Side-chain swaps in a nanobody against 3-dehydroquinate dehydratase

The target was 3-dehydroquinate dehydratase from Rhodobacterales.

Target sequence: MLAFFSTEGRGAADALIAGVAERLRAEGVRLAGAVQRNIDRPDRARCDMVLEVLDGTGTIPISQNLGAMATACRLDPRGLERAVGLAAAAVARADVDLLIVNKFGKQEAEGRGFRPVIGEAMAAGLPVLTTVNTENRAAFLAFSEGIAEELPPDPDRILAWCRAAVGRATG

Starting nanobody, numbered sequentially rather than by an antibody scheme: QLQLVESGGGLVQAGGSLRLSCTASGSTFAMGWFRQGPGKEREFVAVIFIASGNIYYVDSVKGRFTISRDNAKNTLYLQMNSLKSEDTAVYYCAATSADRSDRRLYWGKGTRVTVSS

Predicted complex (target, then binder):
Amino acid sequence: MLAFFSTEGRGAADALIAGVAERLRAEGVRLAGAVQRNIDRPDRARCDMVLEVLDGTGTIPISQNLGAMATACRLDPRGLERAVGLAAAAVARADVDLLIVNKFGKQEAEGRGFRPVIGEAMAAGLPVLTTVNTENRAAFLAFSEGIAEELPPDPDRILAWCRAAVGRATG
Amino acid sequence: QLQLVESGGGLVQAGGSLRLSCTASGSTFAMGWFRQGPGKEREFVAVIFIASGNIYYVDSVKGRFTISRDNAKNTLYLQMNSLKSEDTAVYYCAATSADRSDRRLYWGKGTRVTVSS
Repeated sequence: MLAFFSTEGRGAADALIAGVAERLRAEGVRLAGAVQRNIDRPDRARCDMVLEVLDGTGTIPISQNLGAMATACRLDPRGLERAVGLAAAAVARADVDLLIVNKFGKQEAEGRGFRPVIGEAMAAGLPVLTTVNTENRAAFLAFSEGIAEELPPDPDRILAWCRAAVGRATG
Repeated sequence: QLQLVESGGGLVQAGGSLRLSCTASGSTFAMGWFRQGPGKEREFVAVIFIASGNIYYVDSVKGRFTISRDNAKNTLYLQMNSLKSEDTAVYYCAATSADRSDRRLYWGKGTRVTVSS
């Protein structure tokens, strides 16, 4: 079982999927994967990108701090790889109910990042929720081969899907 | 029931190498290694997904530890190079069954690795 949603505008999908993860964890759903939180820096022109690892490990920075000379927020692939490894370990354990991958982005479109972990989760019968933006939609649809369900970007509808998918997988 | 038998632990000087092995009694979906250092919780080290061959490591061992497998013997190896004192732990083999109706995580008894300075 694989579902995704999209939003218009940057950051909205990150906030929505993070809110979904928070509510599910509060309901006792055992989560694997990660959600992104961007930390605004009012004293700087750049953002800090952080992944919250949903197994309870904590947060992992995924942006590079290039010092005062840099004005762009750049992905640090080492942080992403750490989060991917933790998600893979969680998928390998029999004790998680749902994999949440904050986005199927450029790394995933190119066959890296969380993409192979999504494949392992699906092979294990573990439900997966992710987000997809316009730029990566074609790559995602090719990867999912028509089995992915598109959800409206509505927290209640996304939560309903997650609860149903977890119930089917466990029972 | 899936049974796991590991071996290869011991005492080694910092900078040295050890190779751990784990043999599974049946078909596995994933096999891997966890470790528990003194006064610490058990932590993930490495995993391989058997069908895909995909391998993942915890960041602190990446580049130093290598997982490999002998398919004919159903045996997983962990080659540990450039060992550090913080690698001192009991190392546990863990696996999940290829039978999707069996969702338990199985553990070996553990093998002790001590890295001396």

All structures and binding effects described here were predicted by computer, and none was measured at the bench.

1. The first round paired Phe49→Met with Arg103→Met in the starting nanobody, which served as the initial template, and was predicted to be very harmful. Phe49 had rested against the target's helical residues Ala88, Val91, Ala92 and Glu120, while Arg103 had hydrogen-bonded to the backbone of target Val96. The variant could not be placed reliably on the target. Losing the ring, the hydrogen bond or both could have been responsible.

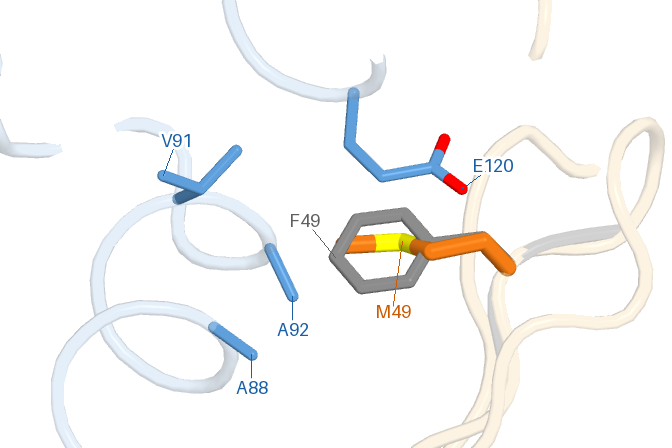
Phe49→Met laid onto the earlier pose, with the old side chain gray, the new one orange, and target Ala88, Val91, Ala92 and Glu120 blue. These views use one predicted model apiece and draw its polar contacts as dashes; the discussion ignores those that don't recur across predictions.

2. Phe29→Met was predicted to do serious harm. The phenylalanine had lain against target Ala124, and with methionine no convincing binding arrangement emerged. Both side chains are hydrophobic, so greasiness alone was apparently insufficient. A rigid, flat ring may cover a small alanine better than a flexible chain does.

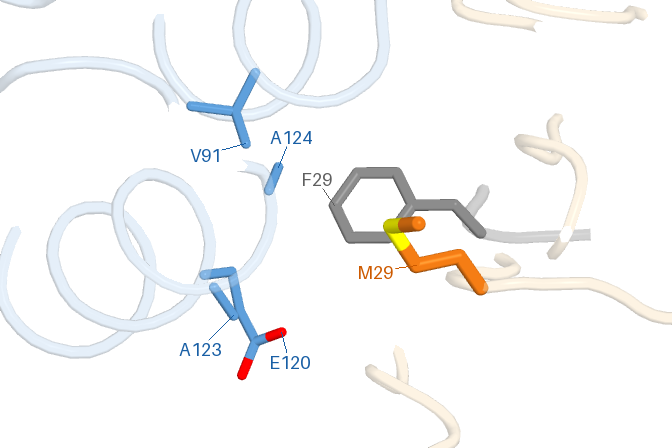
Phe29→Met beside target Val91, Glu120, Ala123 and Ala124.

3. Ser97→Thr came out as harmless in the prediction, but brought no gain, and the template kept its serine. Neither residue made lasting contact with the target, so the extra methyl group presumably had little to add or disturb.

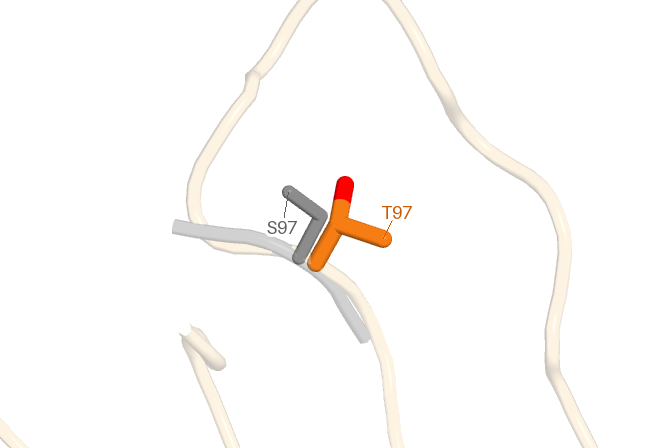
Ser97→Thr, with no target residue near enough to draw.

4. For Ser101→Ala, the predicted effect was neutral. Neither serine nor alanine engaged the target consistently, which suggested that this hydroxyl was dispensable. The swap was not carried forward.

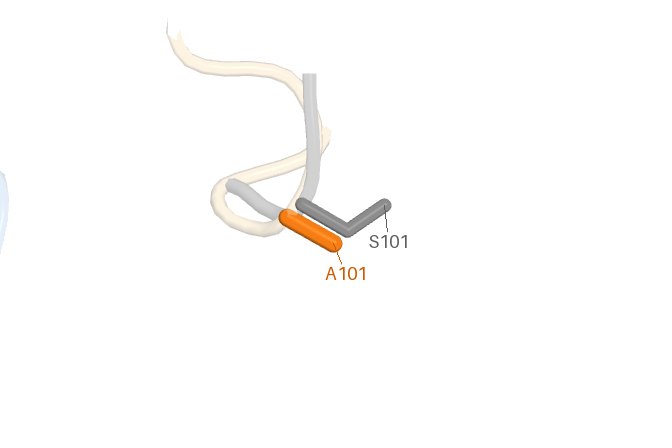
Ser101→Ala, with no target residue within drawing range.

5. Tyr56→Glu was predicted to be strongly harmful. The tyrosine had covered target Val84, Gly85, Ala88 and Val117, a helical patch of small and nonpolar residues, and the glutamate variant had no dependable pose. A carboxylate is costly to take out of water, and that patch offered no positive charge in return, which may have compounded the loss of the ring.

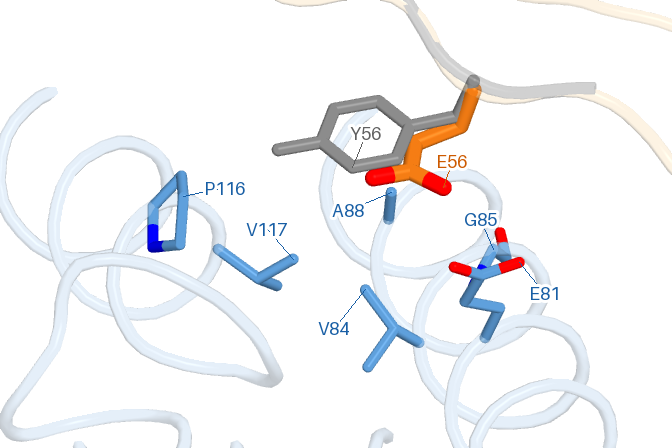
Tyr56→Glu overlaid on the earlier pose, with target Glu81, Val84, Gly85, Ala88, Pro116 and Val117.

6. Tyr56→Gly followed, and the predicted harm was large. Glycine left no side chain to cover the surface around target Gly85 and Ala88, and the binding geometry became uncertain. Because this swap added no charge, it pointed to the tyrosine's packing as valuable in itself, although a more flexible backbone could also have contributed.

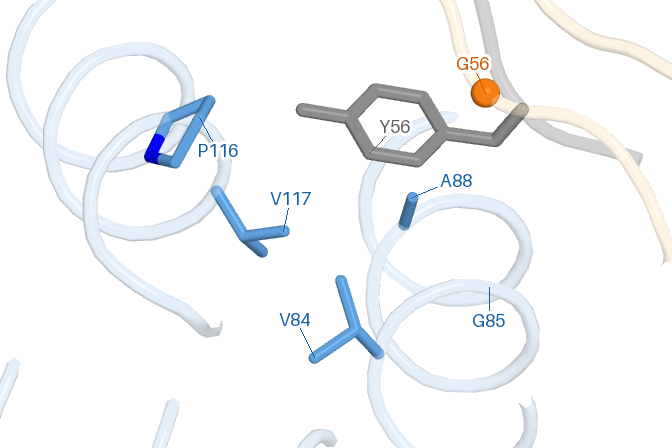
Tyr56→Gly facing target Val84, Gly85, Ala88, Pro116 and Val117.

7. The prediction for Phe49→Asn was severe harm. A short polar amide replaced the ring that had sat against target Ala88, Val91, Ala92 and Glu120, and no trustworthy complex was obtained. Unlike round 1, this isolated position 49. Asparagine was probably too small and too polar for that mostly hydrocarbon surface.

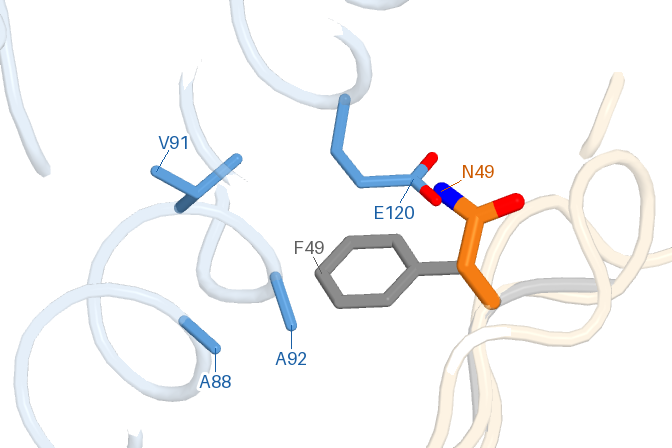
Phe49→Asn laid onto the earlier pose, among target Ala88, Val91, Ala92 and Glu120.

8. Tyr56→Arg was computed to be very harmful. The template's tyrosine had reached across target Val84, Gly85, Ala88 and Val117, whereas the arginine variant found no well-defined placement. With a negative charge, a positive charge and no side chain all faring badly, the simplest reading was that this patch preferred a broad, uncharged ring.

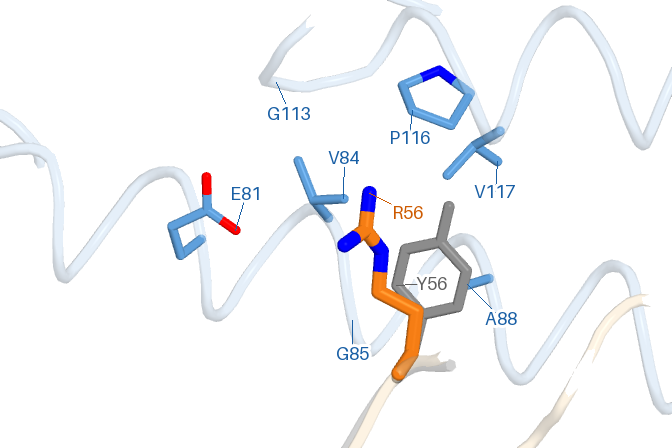
Tyr56→Arg with target Glu81, Val84, Gly85, Ala88, Gly113, Pro116 and Val117.

9. Arg100→Phe was predicted to be helpful, and the variant became the template. Arginine had only grazed target Ala123, Ala124 and Gly125, where a helix gives way to a loop. Phenylalanine settled against the alanines, and its nonpolar face plausibly suited their methyl groups better than a charged, mobile side chain had.

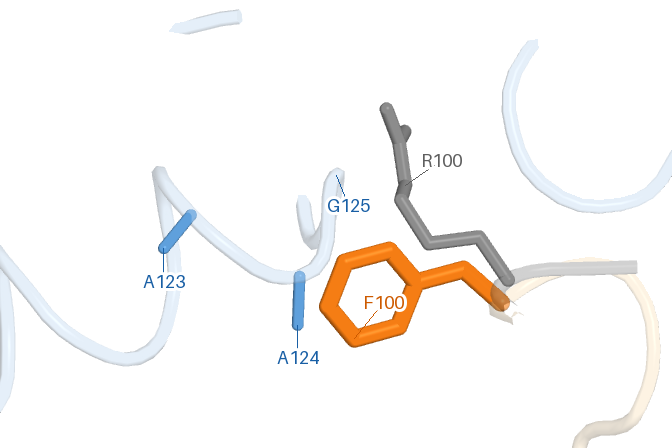
Arg100→Phe next to target Ala123, Ala124 and Gly125.

10. Ile50→Val was helpful by prediction and joined Phe100 in the template. Neither isoleucine nor valine held a steady contact with the target, so the contacts did not explain the gain. An indirect effect on the neighbouring binder residue Phe49 was conceivable, but only a guess.

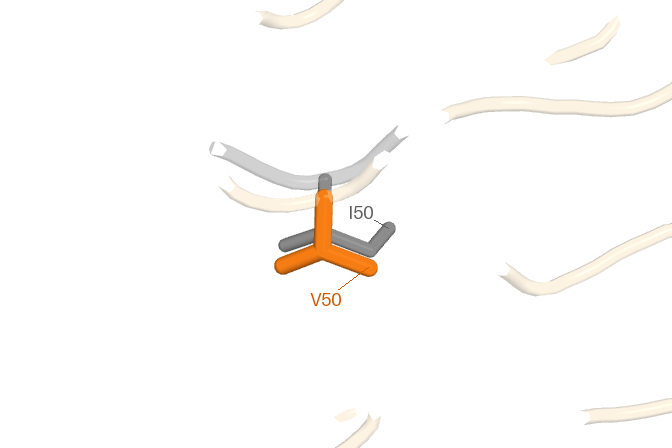
Ile50→Val, with no target residue close enough to appear.

11. This round combined the reversion Phe100→Arg with Leu105→Asp, a pair predicted to be helpful. Position 100 gave up its packing and went back to brushing target Ala123, Ala124 and Gly125. Leu105 had leaned on target Arg93, whereas Asp105 lay against both Arg93 and Ala94 and hydrogen-bonded to the Ala94 backbone, despite the nearby negative charge of target Asp95. Loops often leave backbone groups free for such bonds, making aspartate the likelier source of the gain, though this round did not separate the swaps. The new template carried Val50 and Asp105, with arginine restored at 100.

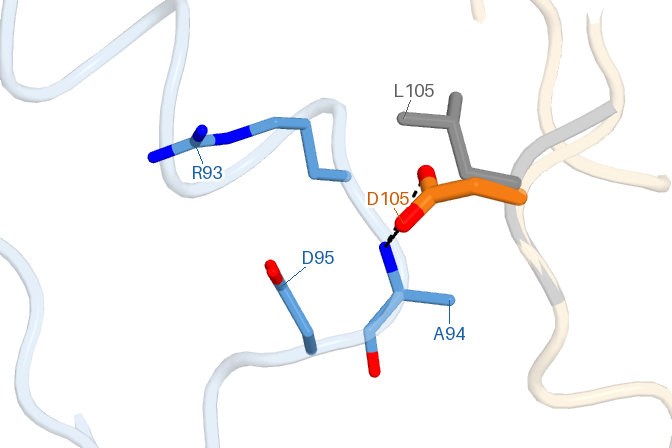
Leu105→Asp alongside target Arg93, Ala94 and Asp95.

12. Ser52→Asn and Asp105→Leu, made together, were predicted to be highly harmful. Ser52 had hydrogen-bonded to target Glu120, and Asp105 to the backbone of target Ala94. The variant gave no reliable pose. Leucine's side chain cannot form hydrogen bonds, and asparagine may have been too long for the serine's spot, but the damage could not be divided between them.

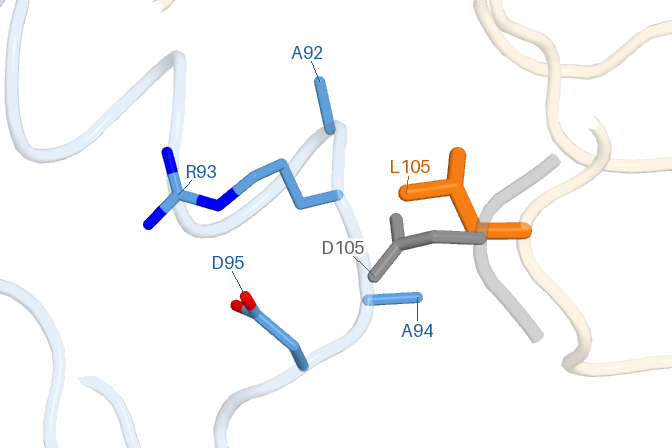
Asp105→Leu near target Ala92, Arg93, Ala94 and Asp95.

13. Arg100→Leu with Arg103→Tyr produced a prediction of substantial harm. Arg100 had made only glancing contact around target Ala124, while Arg103 had bonded to the backbone of target Val96, albeit near the like-charged target Arg30. Afterwards the nanobody's placement was unresolved. Since position 100 had already accepted a hydrophobic residue, suspicion fell on the loss of Arg103, but that was not tested alone.

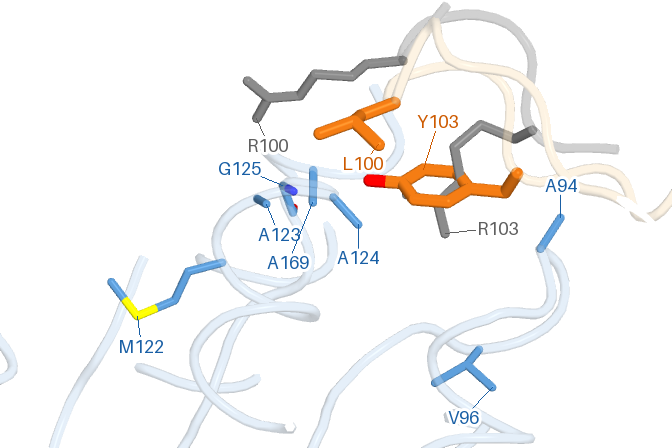
Arg103→Tyr and Arg100→Leu overlaid on the earlier pose, with target Ala94, Val96, Met122, Ala123, Ala124, Gly125 and Ala169.

14. Asp105→Ala, on its own, was predicted to be very harmful. It removed the carboxylate from a residue that had nestled against target Arg93 and Ala94 and bonded to the latter's backbone, and no credible bound arrangement remained. Those interactions apparently mattered far more than any relief from repulsion by target Asp95.

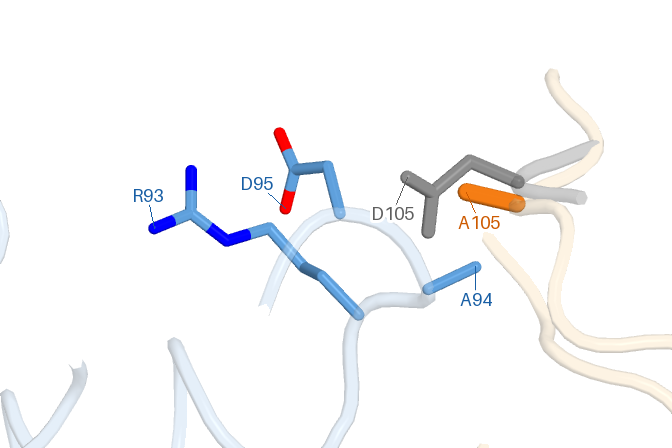
Asp105→Ala laid onto the earlier pose, beside target Arg93, Ala94 and Asp95.

15. Asp105→Thr was harmful in the prediction, though less so than alanine. Threonine only skimmed target Arg93 and Ala94, and the backbone hydrogen bond was gone. A polar group alone seemed insufficient, perhaps because the hydroxyl lacked the reach or the charge of the carboxylate. The template kept aspartate.

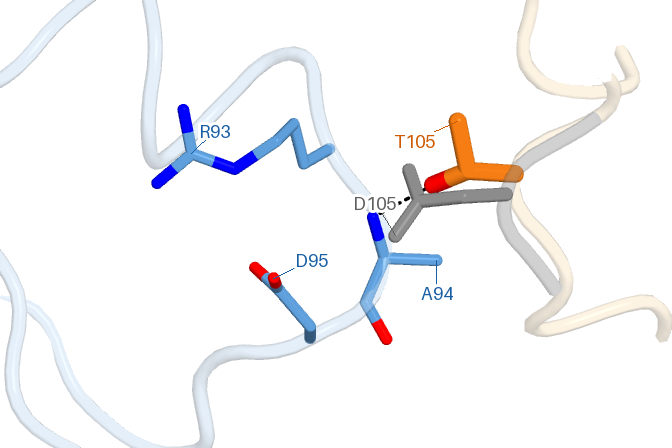
Asp105→Thr with target Arg93, Ala94 and Asp95.

16. Phe29→Tyr plus Asp105→Leu was predicted to be badly harmful. Tyr29 kept the contact with target Ala124 and added a hydrogen bond to the backbone of target Glu120. Leu105 still touched target Arg93 but lacked aspartate's packing and hydrogen bond with Ala94. That loss fitted the other swaps away from Asp105, although a cost from tyrosine could not be excluded. Either way, the new hydrogen bond did not rescue the pair.

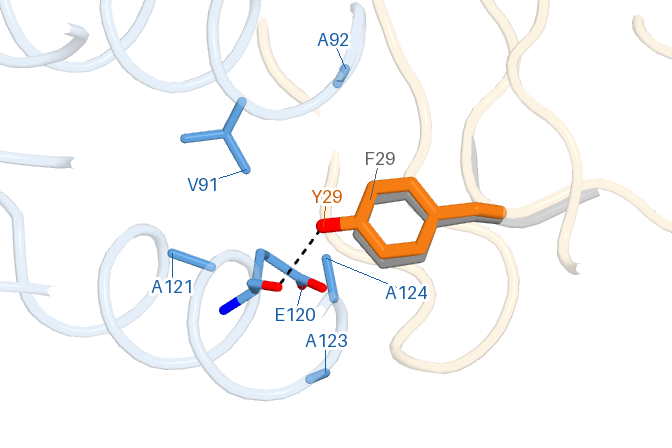
Phe29→Tyr amid target Val91, Ala92, Glu120, Ala121, Ala123 and Ala124.

17. With Phe49→Tyr, the predicted harm was severe. Only a hydroxyl was added to the ring that had contacted target Ala88, Val91, Ala92 and Glu120, yet the variant could not be positioned with confidence. The site may have had no room for that group, or buried it without a well-placed partner. Together with the asparagine result, this suggested a need for a closely fitting nonpolar ring.

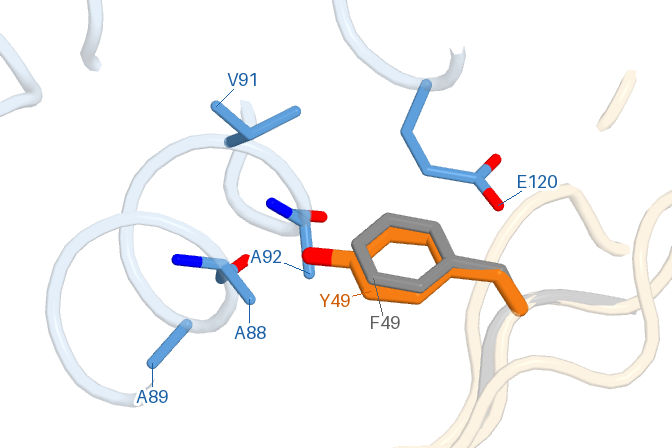
Phe49→Tyr overlaid on the earlier pose, with target Ala88, Ala89, Val91, Ala92 and Glu120.

The best design overall was the template from round 11, which differed from the start only by Ile50→Val and Leu105→Asp. It was predicted to be far better than the starting nanobody, and its interface was modelled with confidence.

Final nanobody: QLQLVESGGGLVQAGGSLRLSCTASGSTFAMGWFRQGPGKEREFVAVIFVASGNIYYVDSVKGRFTISRDNAKNTLYLQMNSLKSEDTAVYYCAATSADRSDRRDYWGKGTRVTVSS

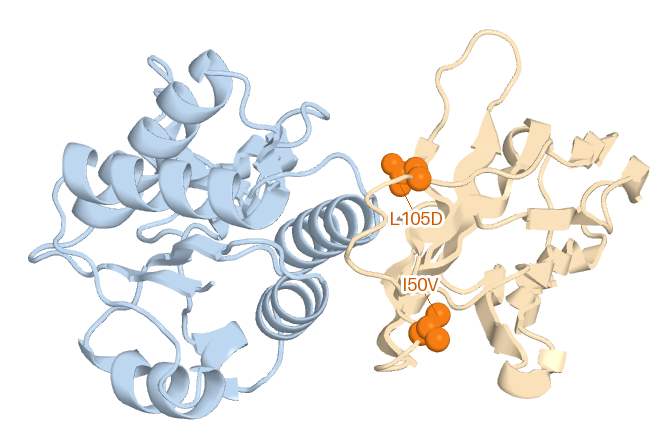
The whole final complex, with the target pale blue, the binder pale orange, and the side chains from Ile50→Val and Leu105→Asp as orange spheres.

On this target, the predictions favored aromatic rings laid over the small, nonpolar residues of the helices. The binder's Phe49 covered the area around Ala88, Val91 and Ala92, its Tyr56 covered Gly85, Ala88 and Val117, and its Phe29 covered Ala124. Along the target's loop they favored side chains able to hydrogen-bond to backbone: Asp105 with Ala94 and, on the weaker evidence of paired swaps, Arg103 with Val96. Both sat near a like charge, so that alone was a poor reason to replace a residue.

The favored design also kept hydrogen bonds from Ser52 and Asn54 to target Glu120 and from Thr96 to the backbone of target Ala92, plus a salt bridge from Asp59 to target Arg82. Its Ala30 and Phe44 rested on target Ala92 and Ala89, respectively. None of these binder positions was probed individually. Valine was preferred to isoleucine at 50 for no visible reason, and phenylalanine at 100 helped an earlier template but was never tried alongside Asp105.

The predictions argued against methionine at 29, a charged residue or glycine at 56, added polarity at 49 (even a single hydroxyl), and giving up the aspartate at 105. Conservative swaps at 97 and 101, which had no steady hold on the target, made essentially no predicted difference.